The target is group 2 truncated hemoglobin GlbO.

Target sequence: MTQPQRSFYDEVGGHDTFRTLVSRFYQLVREDEILLPLYPEEDLDGAEVRLRMFLEQYWGGPRTYSDQRGHPRLRMRHAPFRIGYLERDAWLRCMHTAVAEIDSQTLDDEHRAELLAYLEMAAHSMVNSPF

Starting minibinder sequence: GRREELEALIEIVEEEAAASDGLVFLKEHSDRLLAAIERGEFSREQLRRLARLYREIERFAEELADDSDFTEMAMFFRGSAGQRLRAIAERLNR

Predicted starting complex, target first:
Amino acid sequence: MTQPQRSFYDEVGGHDTFRTLVSRFYQLVREDEILLPLYPEEDLDGAEVRLRMFLEQYWGGPRTYSDQRGHPRLRMRHAPFRIGYLERDAWLRCMHTAVAEIDSQTLDDEHRAELLAYLEMAAHSMVNSPF
Amino acid sequence: GRREELEALIEIVEEEAAASDGLVFLKEHSDRLLAAIERGEFSREQLRRLARLYREIERFAEELADDSDFTEMAMFFRGSAGQRLRAIAERLNR
Repeated sequence: MTQPQRSFYDEVGGHDTFRTLVSRFYQLVREDEILLPLYPEEDLDGAEVRLRMFLEQYWGGPRTYSDQRGHPRLRMRHAPFRIGYLERDAWLRCMHTAVAEIDSQTLDDEHRAELLAYLEMAAHSMVNSPF
Repeated sequence: GRREELEALIEIVEEEAAASDGLVFLKEHSDRLLAAIERGEFSREQLRRLARLYREIERFAEELADDSDFTEMAMFFRGSAGQRLRAIAERLNR
């Protein structure tokens, strides 16, 4: 039996790296005047867990997000709000900061660029207003 | 061969989507699909099948936008699906 090919997730340090990234991102969100009002106050910890599990699975880690889909907290009532370019830019700023804080031994230049490209692509599709 | 390989890839992604209710494809599979779309390696029928899949993902993303985690998860699904749908449309218009 050959060894399995390492995923991006494994190559960048697995759970610890994604936990650090997402935890730091939400620390920044809690201090951001533009982003914080978008989140239900009681669900910030849940949002952190959901985003971490999604990113872990997407990048080749455990299938925890898929296994827990349908959990009541994944379907909690949302707050009515509109997301425009200001919120997108704040989101991306917080993500860039969080990614930049991961050292190059953990996240080398190639992996960092790939992760940032994905996050940037997602942020540019963030606007959900009727416009 | 290559044709069988591409069909198997579509089936894998369809199974992943069904198992996760359209939530998550593995990045490796998603990237392979996009590359093959951009290289024109899918038949027109396969492209239409993929377009239907990605439109379902976009619809799911709209439902997620109503959830308490505002649009973060929705934006990932919309971003990935939108990129693939644009690539598919370019191939179908050739």

All structures and binding effects described here are computed predictions, not experimental findings.

## Round 1: positions 36, 68 and 79

The starting binder, our first baseline, receives A to G at position 36, S to P at position 68 and G to M at position 79. Its A36 has no steady target contact, loop residue S68 hydrogen bonds to target D43, and the G79 backbone bonds to target S125. Should we expect the binder to improve?

Result: No, expect a large decline. The variant cannot be placed reliably on the target. Proline removes a hydrogen-bonding hydroxyl and may distort the loop, but the three effects cannot be separated.

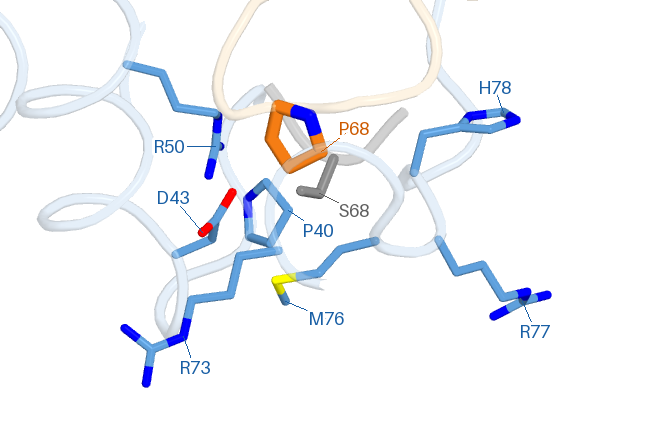
S to P at position 68, overlaid on the earlier pose near target D43 and R50, with the old side chain gray, the new one orange and target residues blue. These views use one predicted model apiece and draw its polar contacts as dashes; only those that persist from model to model count as bonds in the text.

## Round 2: position 67

Binder loop residue D67 only grazes target R75, M76 and H78. Would D to A at position 67 make a stronger or a weaker candidate for binding?

Result: Much weaker, by prediction, with no convincing bound arrangement. Such faint contacts do not explain the loss, though aspartate may help shape the loop.

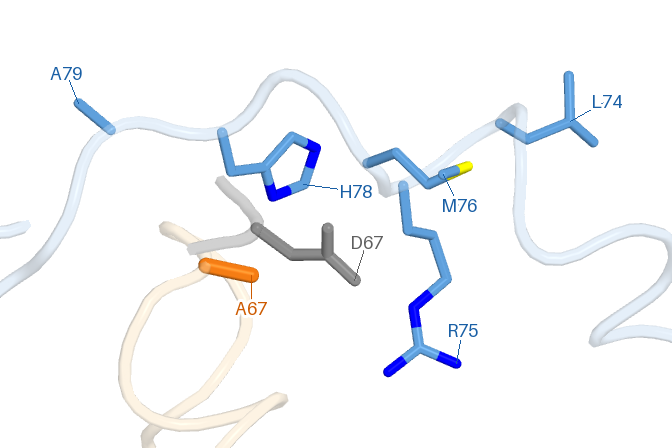
D to A at position 67, near target R75, M76 and H78.

## Round 3: position 72

In the binder's fourth helix, E72 hydrogen bonds to target Y26, Y39 and W91 and rests against the last two. True or false: with E to I at position 72, predicted binding falls below the baseline's.

Result: True, it is predicted to bind far less well, and its placement becomes uncertain. An isoleucine side chain cannot accept hydrogen bonds from tyrosine hydroxyls or a tryptophan NH, which probably accounts for the drop.

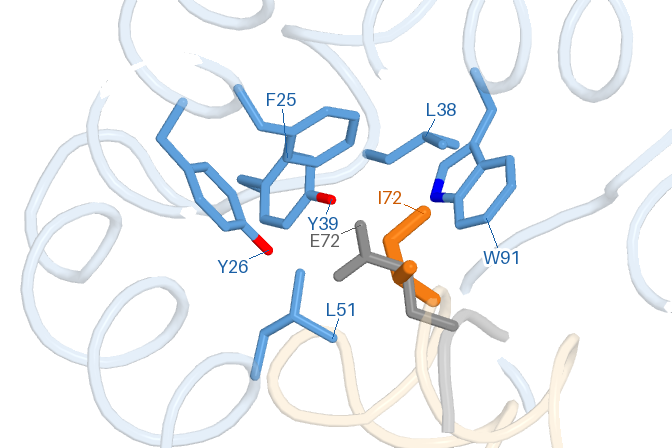
E to I at position 72, among target Y26, Y39 and W91.

## Round 4: position 19

A19, in a binder loop, makes only glancing contact with target R63. Does A to L at position 19 weaken predicted binding?

Result: Yes, modelled binding is much weaker, and no dependable pose emerges. The larger leucine might crowd the loop, but the contacts offer no clear cause.

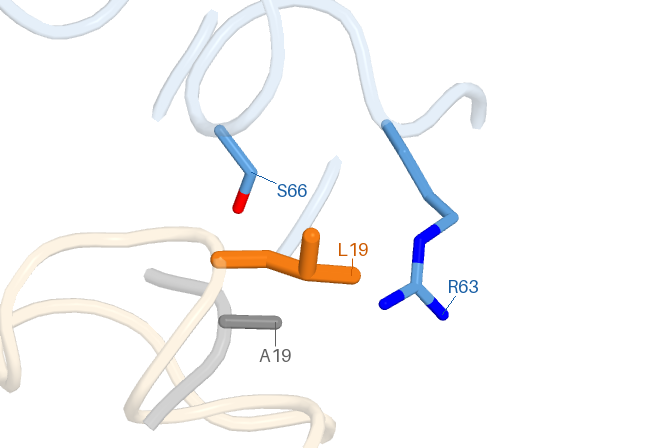
A to L at position 19, near target R63 and S66.

## Round 5: position 78

R78, in the binder's fourth helix, hydrogen bonds to the backbone of target S125. With R to S at position 78, would the binder be expected to lose grip?

Result: Yes, its predicted grip loosens, and its position on the target is unclear. Serine is probably too short to reach the same backbone partner.

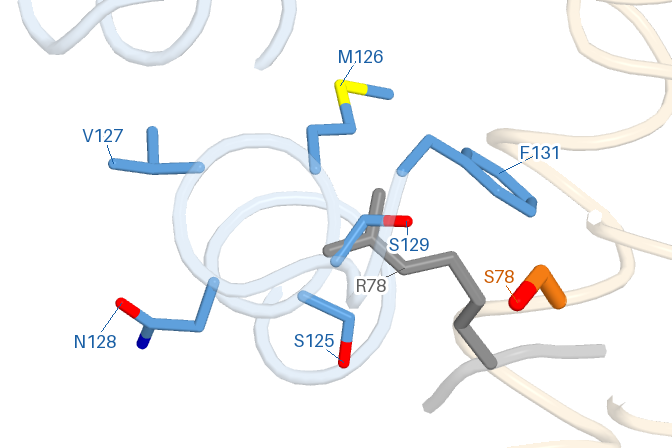
R to S at position 78, beside target S125, M126 and V127.

## Round 6: position 67

The baseline is still the starting binder, with D67 lightly touching target R75, M76 and H78. If we introduce D to W at position 67, should we expect an improvement?

Result: No, expect a steep decline, with no reliable pose. Small alanine and bulky tryptophan both fare badly, suggesting that aspartate's charge or its influence on the loop matters more than size.

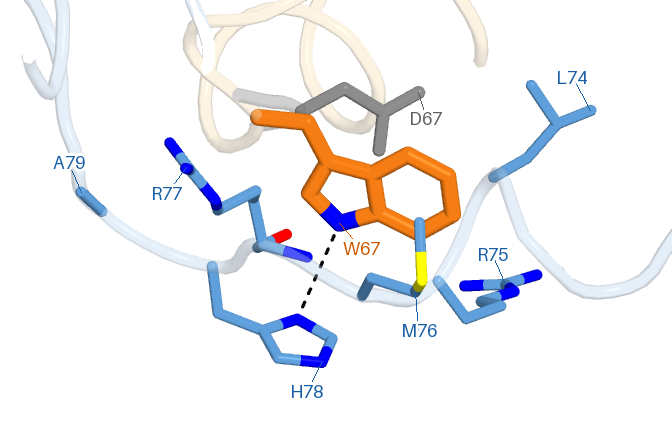
D to W at position 67, near target R75, M76 and H78.

## Round 7: position 73

M73, in the binder's fourth helix, lies against target L51, F54 and Y65. Would M to E at position 73 give a stronger or a weaker candidate?

Result: Stronger, the prediction suggests, and this becomes the baseline. E73 gives up target L51 but keeps F54 and Y65, adding a hydrogen bond to Y65. That polar pairing may outweigh the losses, which include the salt bridge from binder D69 to target R50.

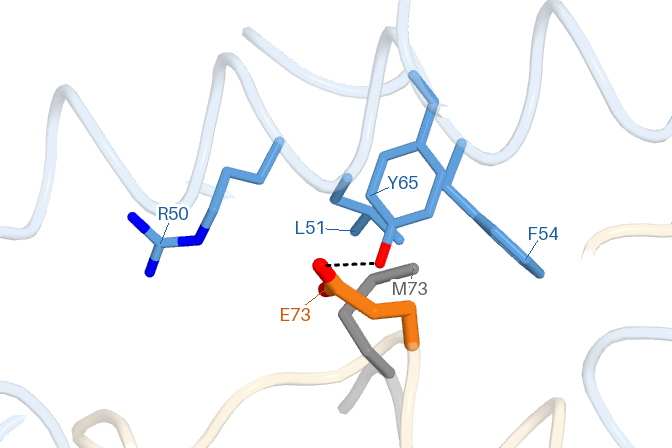
M to E at position 73, among target R50, L51, F54 and Y65.

## Round 8: position 76

On the same binder helix, F76 nestles among target L51, F54, L55, W91, Y118, L119 and A122. True or false: with F to M at position 76, the binder is expected to bind less well than the baseline.

Result: True, predicted binding is far poorer. Methionine no longer reaches target L55 or L119, and binder M75 loses its contact with target W91. A broad, rigid ring likely fills this hydrophobic pocket better than a slim, flexible chain.

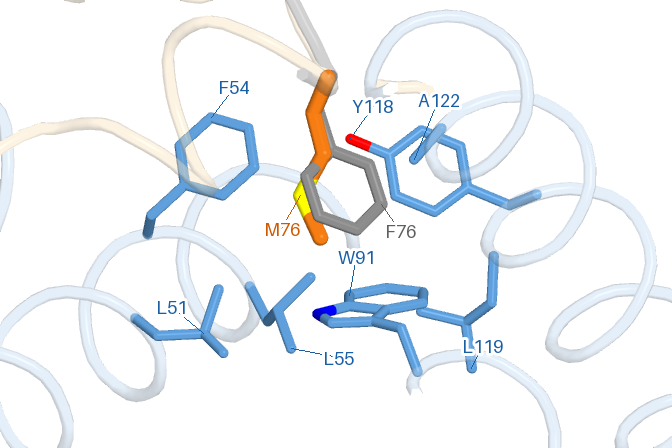
F to M at position 76, surrounded by target F54, L55, W91 and L119.

## Round 9: position 25

Binder loop residue F25 just brushes target Y58. Does F to P at position 25 make for a weaker binder in the model?

Result: No, predicted binding is essentially unchanged, and the baseline stays. P25 also brushes target Y58, while binder R78 picks up a hydrogen bond to the target S125 backbone. The aromatic ring apparently contributes little here.

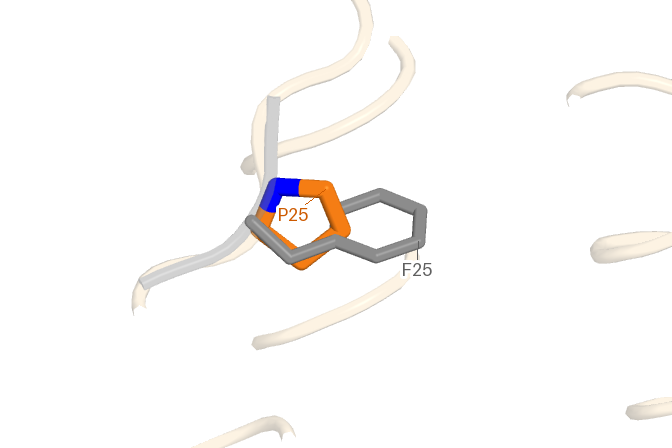
F to P at position 25, with no target residue close enough to be drawn.

## Round 10: position 73

Binder E73 sits against target F54 and Y65 and hydrogen bonds to the latter. With E to W at position 73, would the modelled binder lose grip?

Result: Yes, its predicted grip loosens greatly, leaving no trustworthy pose. This site accommodates flexible methionine and prefers glutamate, so tryptophan is probably too bulky, besides lacking glutamate's hydrogen bond acceptors.

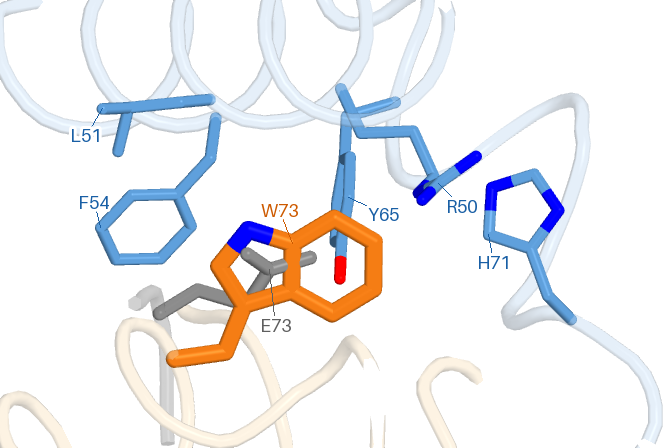
E to W at position 73, near target R50, F54 and Y65.

## Round 11: position 69

Binder loop residue D69 now touches target P40 and H78 and lies near target D43, which is also negative. If we introduce D to E at position 69, should we expect the binder to improve?

Result: No, expect no meaningful change, so the baseline keeps D69. E69 forms a salt bridge with target R75 but remains near D43. The longer side chain seems to exchange partners without relieving the repulsion.

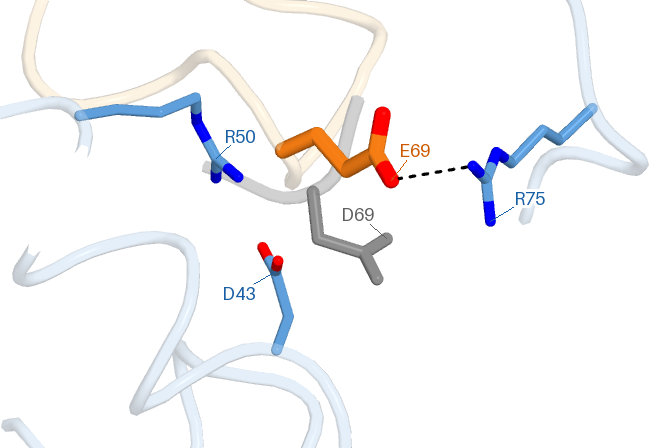
D to E at position 69, with the old binder overlaid on the new pose near target D43, R50 and R75.

## Round 12: positions 25, 66 and 71

This variant combines F to P at position 25, D to R at position 66 and T to R at position 71. In the baseline, F25 grazes target Y58, third-helix D66 grazes target R77 and H78, and fourth-helix T71 has no steady partner. Is it a stronger or a weaker candidate?

Result: Stronger, as modelled, and all three replacements enter the baseline. P25 settles against target Y58, R66 makes a backbone-to-backbone hydrogen bond with target A79, and R71 bonds to the backbone of target L38. The backbones of binder D21 and G22 also gain bonds to target R69. Proline alone is neutral in round 9, so the gain may come from either arginine or from the combination.

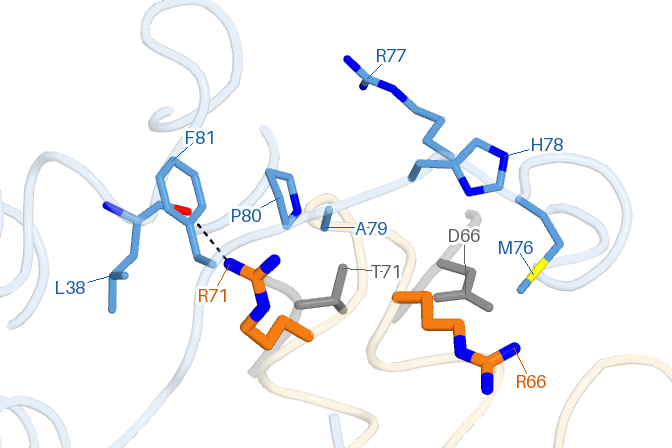
D to R at position 66 and T to R at position 71, near target L38, H78 and A79.

## Round 13: position 72

Binder E72 still hydrogen bonds to target Y26, Y39 and W91. True or false: with E to Y at position 72, the modelled binder no longer binds as well as the baseline.

Result: True, it is predicted to bind much less well. Y72 leans on target Y39 and W91 without any of those bonds, and the binder's new links from D21, G22 and P25 disappear. As isoleucine also suggests, this site seems to need a well-placed carboxylate more than added packing.

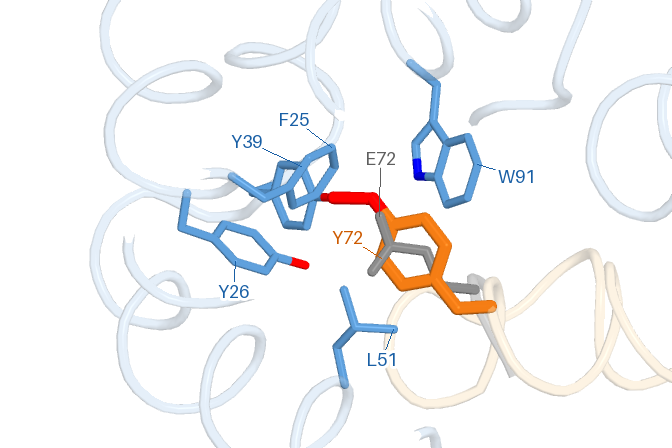
E to Y at position 72, among target Y26, Y39 and W91.

## Round 14: position 21

Binder loop residue D21 holds target R69 through a salt bridge and a backbone hydrogen bond, and touches target H71 and P72. Does D to S at position 21 weaken predicted binding?

Result: Yes, computed binding is weaker. S21 merely skims target S66, and binder G22 also loses its bond to target R69. Without the negative charge, this loop may lose its tether to the arginine.

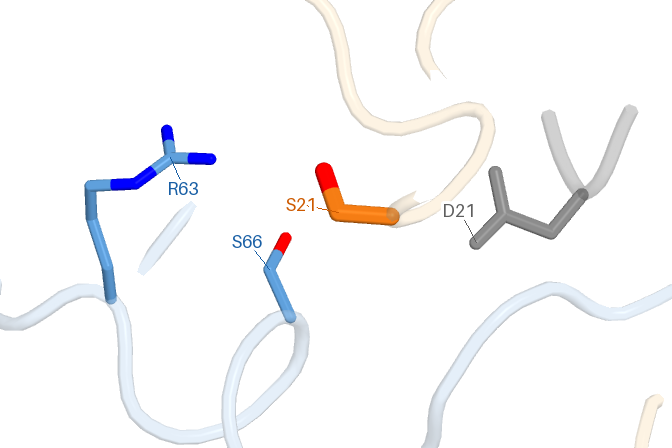
D to S at position 21, with the old binder overlaid on the new pose near target R63 and S66.

## Round 15: position 69

In the current baseline, D69 forms a salt bridge with target R75, bonds through its backbone to target R50 and sits near target D43. With D to Q at position 69, would the binder be expected to lose grip?

Result: No, its predicted grip tightens, and Q69 joins the baseline. It gives up the salt bridge but keeps the bond to target R50 and rests on D43 and R77. Binder S68 gains a hydrogen bond to target D43, and binder L64 meets target M76. Since aspartate and glutamate perform alike, removing this negative charge is a plausible cause, although binder D67 now approaches target D43.

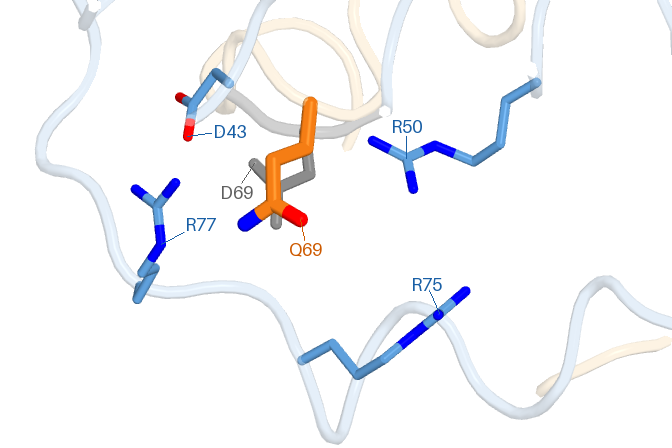
D to Q at position 69, among target D43, R50, R75 and R77.

## Round 16: positions 60, 73 and 76

Here the replacements are F to Y at position 60, E to R at position 73 and F to T at position 76. Binder F60, in the third helix, touches target R73. Binder E73 engages target F54 and Y65 and forms a salt bridge with R50, while binder F76 fills the hydrophobic pocket. Should we expect an improvement?

Result: No, expect a large decline, with no credible bound pose. Arginine could repel target R50 and threonine could leave the pocket underfilled, but neither effect is isolated.

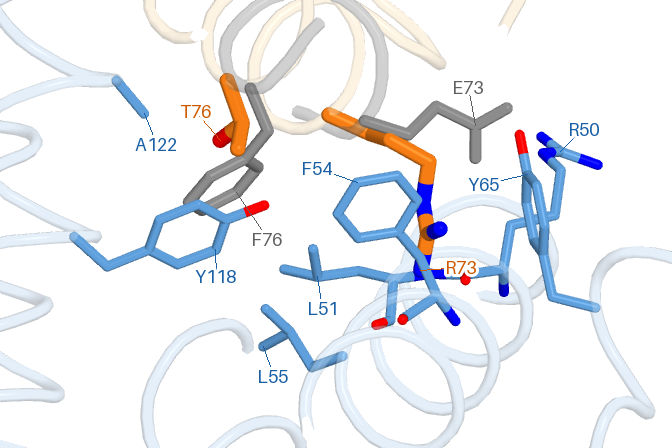
E to R at position 73 and F to T at position 76, overlaid on the earlier pose near target R50, F54 and Y65.

## Round 17: positions 23, 27 and 70

Consider L to E at position 23, K to V at position 27 and F to Q at position 70. In the binder's loops, L23 grazes target R69, and F70 lies against target R50, P72, R75 and M76. Its second-helix K27 rests on target Y58 and W59, pairs backbones with Y58 and forms a salt bridge with E114. Is this a stronger or a weaker candidate?

Result: Far weaker, by prediction, and its placement is unresolved. Losing the lysine's charge or the phenylalanine's packing could each hurt, but no single replacement can be blamed.

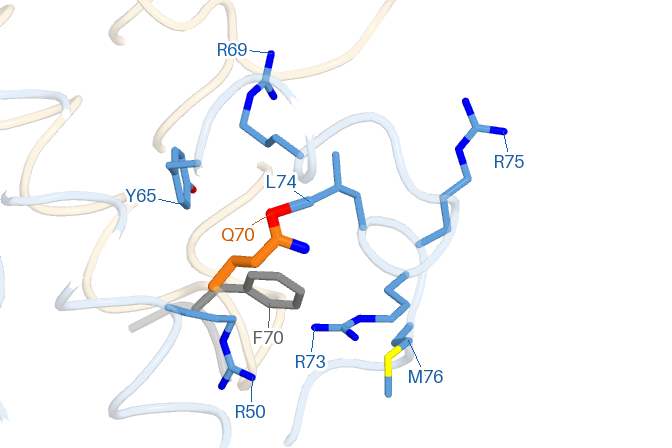
F to Q at position 70, near target R50, R75 and M76.

## Round 18: positions 25, 71 and 72

This variant carries P to Y at position 25, R to V at position 71 and E to I at position 72. Binder P25 contacts target F54, Q57, Y58 and Y65, pairing backbones with Y58. Binder R71 bonds to target L38 and touches I83, and binder E72 bonds to target Y26, Y39 and W91. True or false: predicted binding falls short of the baseline's.

Result: True, modelled binding is far poorer. Y25 retains only target Y58, V71 touches target F81 and I83, and I72 touches target W91. The hydrogen bonds at all three positions vanish, as does the one from binder E73 to target Y65. Round 3 suggests that isoleucine could suffice for the decline, though the others may contribute.

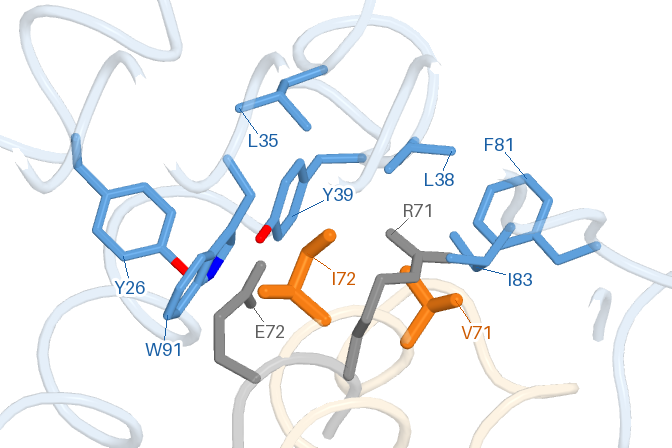
E to I at position 72 and R to V at position 71, near target Y39, F81, I83 and W91.

## What the predictions favor

The best design is the round 15 variant, predicted to bind far better than the start. It carries F to P at position 25, D to R at position 66, D to Q at position 69, T to R at position 71 and M to E at position 73, and its interface is modelled with confidence.

Final sequence: GRREELEALIEIVEEEAAASDGLVPLKEHSDRLLAAIERGEFSREQLRRLARLYREIERFAEELARDSQFREEAMFFRGSAGQRLRAIAERLNR

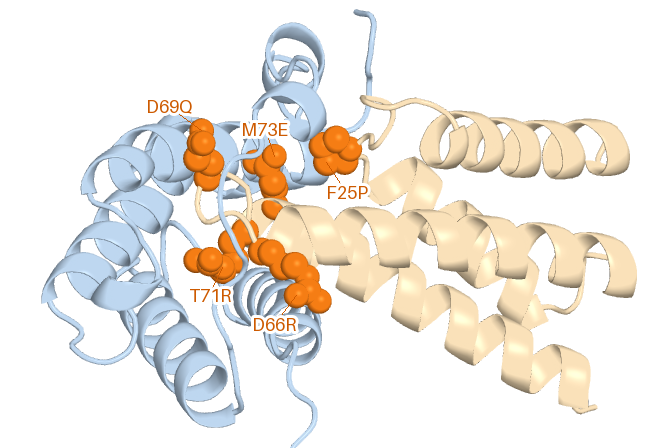
The final complex, with the target pale blue, the binder pale orange and side chains that differ from the start as orange spheres.

The predictions favor an interface built on the binder's fourth helix. Position 72 calls for glutamate to accept hydrogen bonds from target Y26, Y39 and W91, and position 76 for phenylalanine to fill the pocket reaching target L55 and L119. Glutamate at 73 suits target Y65 and R50, while a long arginine at 78 reaches the target backbone at S125 and V127.

In the binder's loops, the predictions favor neutral glutamine at 69 beside target D43, aspartate at 21 and 67, and alanine at 19, though contacts explain the last two poorly. Binder P25, K27, R66, F70 and R71 are reasonable to keep, but their support comes only from combined replacements.

The predictions argue against trading the carboxylate at 72 for packing alone, slimming the ring at 76, placing a bulky ring at 73, shortening the side chain at 78 or leaving a negative charge at 69.